The target is a UspA domain-containing protein from Betaproteobacteria, a member of the universal stress protein family. Its binding site combines the edge of a β-strand near the C-terminus with an adjoining hydrophobic patch. All structures and binding outcomes described here are computed predictions, not measurements.

The target sequence is: MFKHILIPTDGSAVANKAVKAGIQLAKALGAKVTGYYAVEPMRPHVYGEGHMITNSQMVKAWEERAREYGERQLEILAKSAKAAGVPFNALVTVAETPYEGIIEATKQQKCDAIFMASHGRSGLQGLIMGSVTHKVLAHSTLPVLVYR

The starting binder, a 73-residue minibinder, is: SVKTFELTLEIPGYYLNVKLKNKKQIRLMKKLYKKFMKKVRKTQKKNGGPPTKEEMEAMLIDMLKELPKVLAQ

The binder's second strand pairs with the target strand, with backbone hydrogen bonds from binder G13, Y15 and N17 to target R148, V146 and V144, respectively. The binder's second helix lays L60, I61, L64, L67, P68 and L71 across the patch, formed by target M1, F2, L25, A28, L29, P143 and L145. Each variant is compared with the best design so far, the parent sequence.

The first swap is I61->S, in the binder's second helix, and of the two sequences the variant is the better predicted binder. Isoleucine rests against target L25 and A28, whereas serine only grazes these and L29. Meanwhile, binder E10 gains a salt bridge to target R148, and the I11 backbone and Y15 gain hydrogen bonds to the same arginine. Removing some bulk may let the whole binder settle more comfortably. S61 is carried forward.

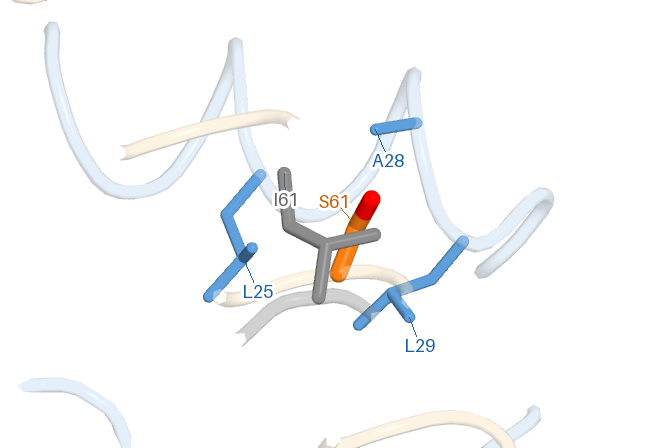
Binder I61->S beside target L25, A28 and L29, with the old side chain gray, the new one orange and target residues blue. In every panel, a dashed line is a polar contact in that particular model; the text counts only contacts that most of the models share.

Introducing Y15->V into the pairing strand leaves predicted affinity about unchanged. Tyrosine touches target M129, V146 and R148 and hydrogen-bonds to the arginine. Valine keeps only the backbone bond to V146 and some contact with R148, which suggests that the ring is dispensable. The parent sequence stays.

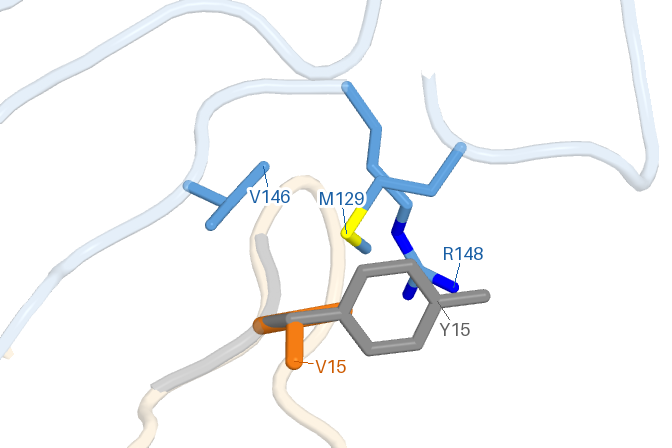
Binder Y15->V with target M129, V146 and R148.

The S61->V change is neutral for modelled binding. Valine makes firmer contact with target A28 than serine does, while binder K65 loses touch with target L29. There appears to be room for a small branched side chain but no net reward, and serine stays.

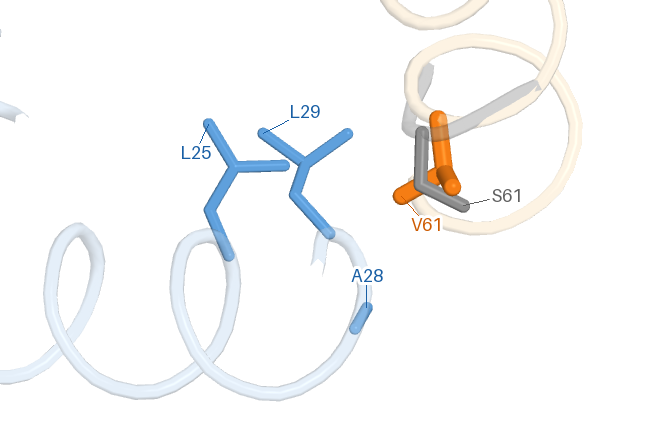
Binder S61->V with target L25, A28 and L29.

S61->E is expected to lower affinity sharply. Glutamate also reaches target A28, and binder L60 shifts from target L25 to L145. The likely difficulty is a longer, charged side chain pressed against a nonpolar surface, with nothing to compensate its carboxylate. The swap is dropped.

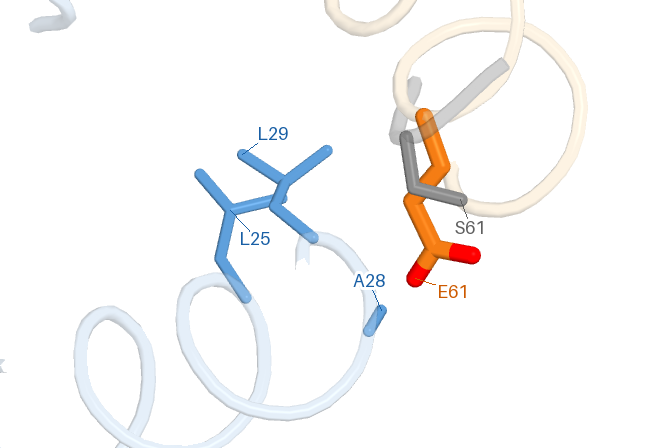
Binder S61->E with target L25, A28 and L29.

With Y14->W/N17->W/P68->I, predicted binding comes out weaker than for the parent sequence. W14 keeps the tyrosine's contacts with target F115, L145 and Y147 and adds A21, G22, L25 and V146. W17 extends from target L137 to S140 and V144, and I68 meets M1 and F2 just as proline does. However, binder K19 loses its hydrogen bond to the target L137 backbone, and Y15 its bond to R148. The extra bulk may disturb the fit along the strand, though no single swap can be blamed. None is kept.

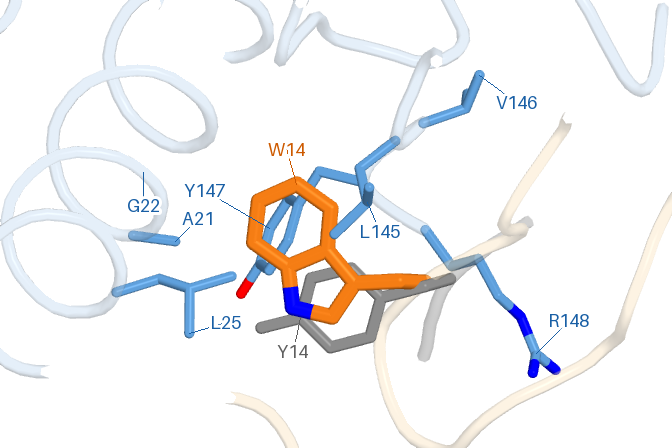
Binder Y14->W with nearby target residues, including A21, G22, L25, L145 and Y147.

Between the parent sequence and the Y15->N variant, neither is the better predicted binder. Asparagine retains just the backbone bond to target V146, and the salt bridge from binder E10 to target R148 disappears too. That so much can go at no clear cost points to the main chain as this position's real contribution. Tyrosine remains.

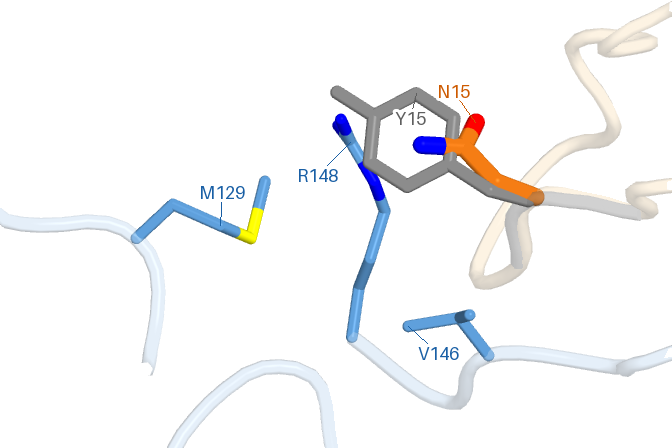
Binder Y15->N with target M129, V146 and R148.

Putting E6->P into the binder's first strand increases its predicted affinity. Glutamate only brushes target L137, and proline has no consistent contact at all, so the contacts do not explain the gain. Proline might restrain the binder's backbone, or removing a charge near a leucine might help. P6 joins the parent sequence.

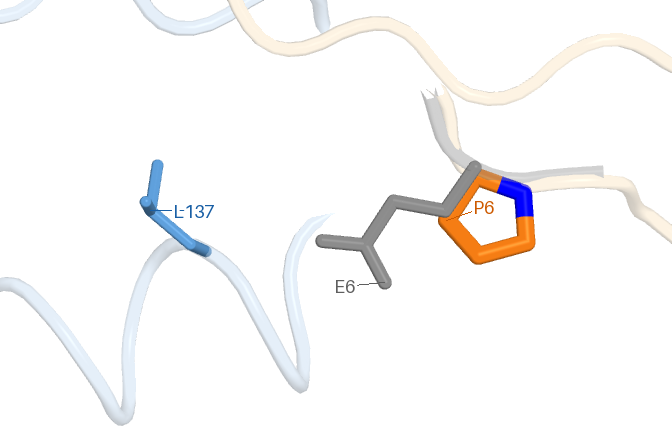
Binder E6->P with target L137.

The E10->A/I11->T/V18->S change badly hurts predicted binding, and the variant cannot be placed reliably on the target. In the current parent sequence, E10 has no persistent target contact, while I11 and V18 only skim target R148 and P143. Replacing two hydrophobic strand residues with polar ones could undermine the binder's own fold, but the three effects cannot be separated. All are discarded.

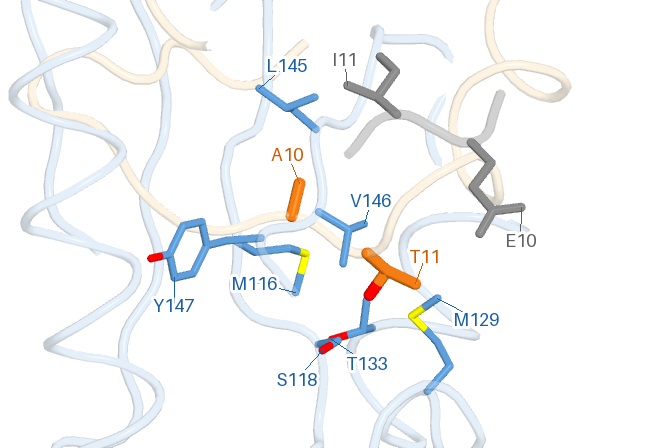
Binder E10->A and I11->T, with the variant overlaid on the parent pose, near target residues including M129, L145, V146 and Y147.

Y15->V, now in the P6 background, is expected to leave affinity intact. Valine touches target M129 and R148 and preserves the backbone bond to V146, giving up the tyrosine's hydrogen bond to the arginine. That bond again seems to be worth little, and the parent sequence is unchanged.

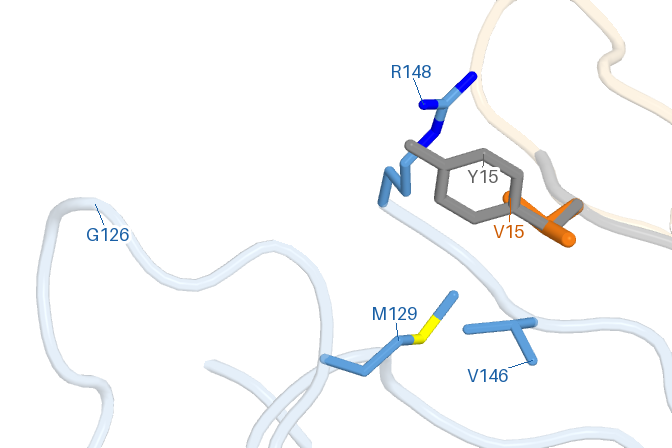
Binder Y15->V with target G126, M129, V146 and R148.

With Y15->V/Q44->E/S61->V, modelled binding is about equal to that of the parent sequence. V15 again lies against target M129 and R148, and V61 against A28. Position 44, in the binder's first helix, stays clear of the target as either residue. Binder V18 gains contact with target P143 as K65 loses L29. The two valines appear tolerated together, but nothing is carried forward.

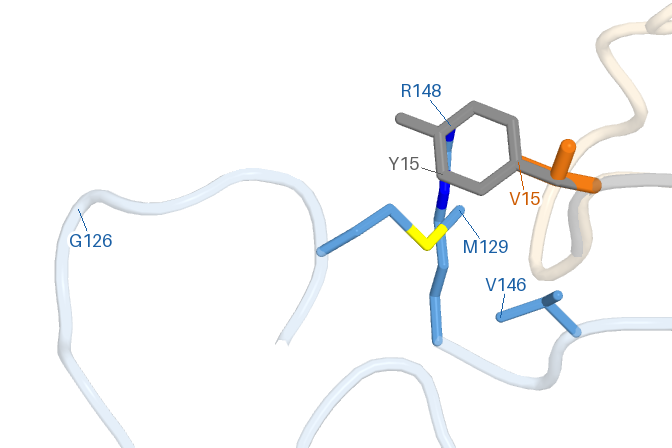
Binder Y15->V with target G126, M129, V146 and R148.

Comparing G13->D with the parent sequence, the prediction favors neither. This residue sits in the loop leading into the pairing strand, and both versions make the backbone bond to target R148. Aspartate forms no salt bridge despite the neighboring arginine. Glycine stays.

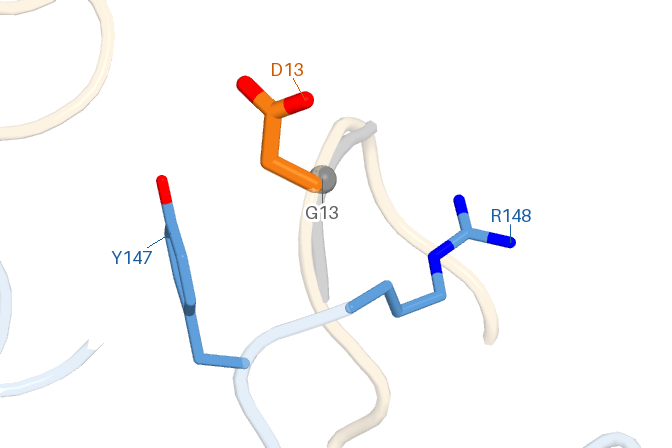
Binder G13->D with target Y147 and R148.

Introducing G13->A decreases predicted affinity. The backbone bond to target R148 survives, but the second helix changes its footing: binder S61 engages target A28 and L29, while K65, P68 and L71 lose M1, F2 and P143, respectively. Size alone cannot be the reason, since aspartate is tolerated. The loop may need a backbone conformation that glycine and aspartate adopt more readily than alanine. The swap is dropped.

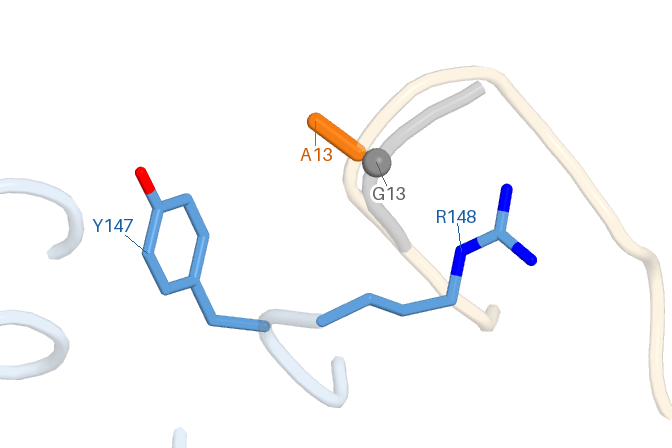
Binder G13->A with target Y147 and R148.

The L60->V change, in the second helix, hurts modelled binding. Leucine sits against target L25, whereas the shorter valine makes only glancing contact with L25 and L145. It probably leaves the hydrophobic interface underfilled, and it is also a poorer helix former. Leucine is retained.

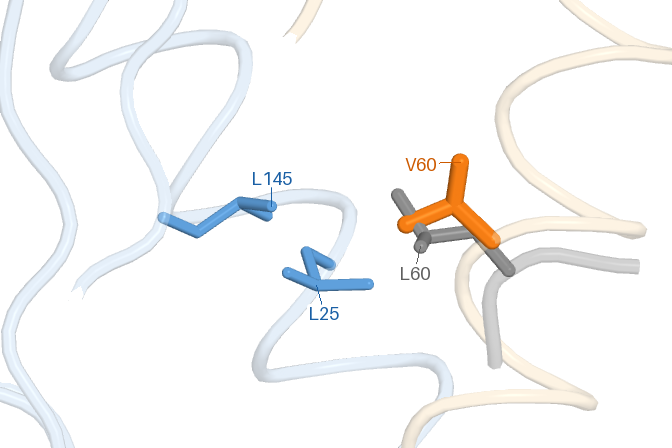
Binder L60->V with target L25 and L145.

S61->V, this time with P6 present, is expected to leave affinity where it is. As before, the serine's light touch becomes a firmer contact with target A28, and binder K65 comes away from target L29. The two effects may offset each other, and serine stays.

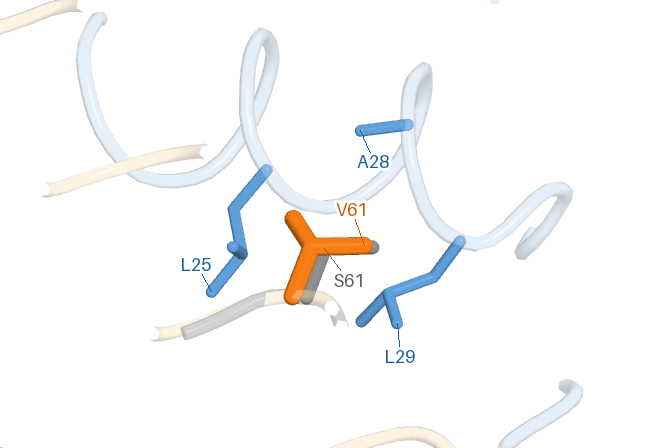
Binder S61->V with target L25, A28 and L29.

With L64->H, predicted binding is far weaker than for the parent sequence, and no dependable binding pose emerges. Leucine here nestles among target F2, L25 and L29, in the heart of the hydrophobic patch. A flat, polar imidazole would probably fit that recess poorly and be costly to bury without hydrogen-bonding partners. L64 is kept.

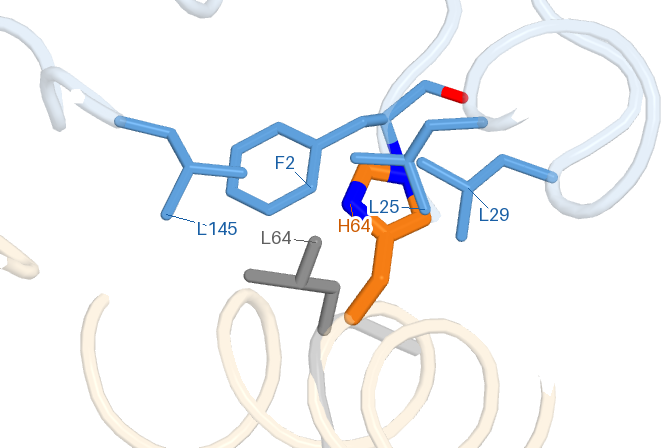
Binder L64->H, with the variant overlaid on the parent pose, near target F2, L25, L29 and L145.

Set against the parent sequence, the I11->M/Y15->V/F36->M variant is the better predicted binder. M11 gives up the isoleucine's faint contact with target R148, V15 touches M129 and R148 while keeping its backbone bond to V146, and position 36, in the first helix, remains off the interface. Elsewhere, binder V18 gains contact with target P143, and L60 with L145. Since Y15->V alone is neutral, the gain presumably involves one or both methionines, perhaps through repacking within the binder, but neither is tested alone. All three swaps are carried forward.

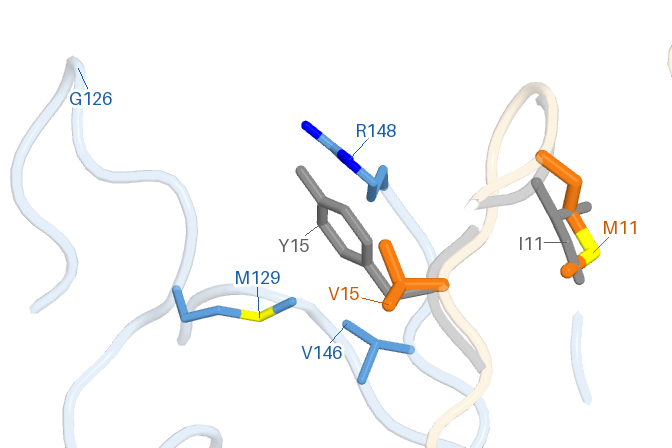
Binder Y15->V and I11->M with target G126, M129, V146 and R148.

Placing V18->H in the pairing strand lowers predicted affinity. Histidine keeps the valine's contact with target P143 and adds L142, and binder K19 gains a hydrogen bond to the target A138 backbone. However, binder L64, L67 and P68 lose target L25, P143 and F2, respectively. The larger, more polar ring seems to unseat the helix from the hydrophobic patch, and valine stays.

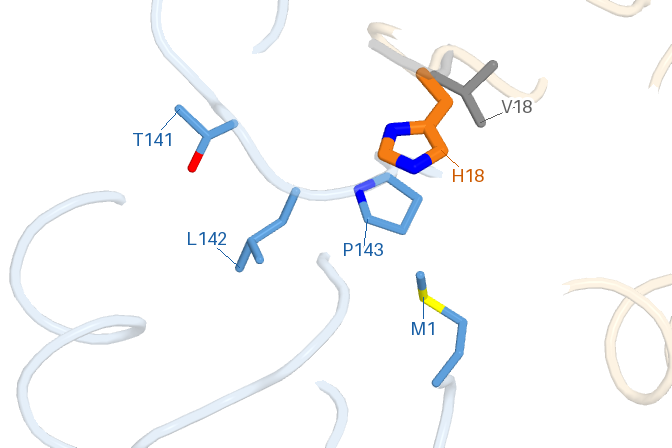
Binder V18->H with target M1, T141, L142 and P143.

The best design overall carries E6->P/I11->M/Y15->V/F36->M/I61->S. It is predicted to bind far better than the starting binder, with a confidently modelled interface.

Its sequence is: SVKTFPLTLEMPGYVLNVKLKNKKQIRLMKKLYKKMMKKVRKTQKKNGGPPTKEEMEAMLSDMLKELPKVLAQ

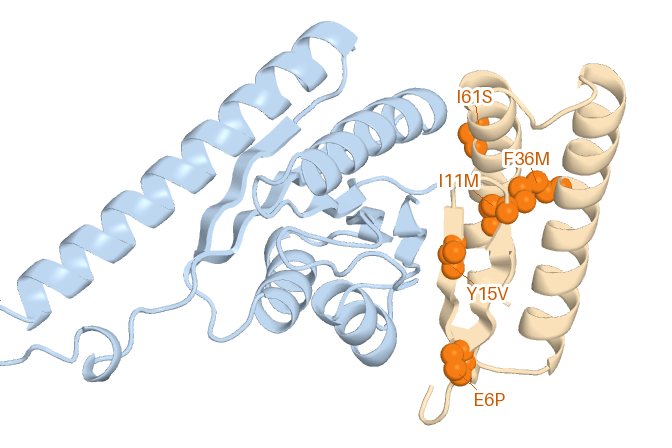
The final complex, with the target pale blue, the binder pale orange and the side chains that differ from the start as orange spheres.

For this target, the predictions favor a binder that pairs with the exposed strand while seating a helix on the hydrophobic patch. Binder positions 13, 15 and 17 supply backbone bonds to target R148, V146 and V144, and K19 bonds to the backbone of L137 and S140. Position 15 accepts tyrosine, valine or asparagine, and position 13 prefers glycine or aspartate to alanine. Binder Y14 and L16 cover target L145, though neither is tested on its own, and compact, nonpolar V18 suits target P143.

On the helix, leucine is favored at 60 and 64, against target L25 and L145 and against F2, L25 and L29, respectively, with binder L67, P68 and L71 extending the cover over target M1, F2 and P143. Position 61 does best small and uncharged, as serine or valine. Proline at 6 and the combination of M11, V15 and M36 are also favored, possibly through indirect effects. The predictions argue against glutamate at 61, histidine at 18 or 64, and a shorter side chain at 60, as well as the Y14->W/N17->W/P68->I and E10->A/I11->T/V18->S combinations. Extra contacts from a bulky side chain are no guarantee of better predicted binding when the strand or helix loses its grip elsewhere.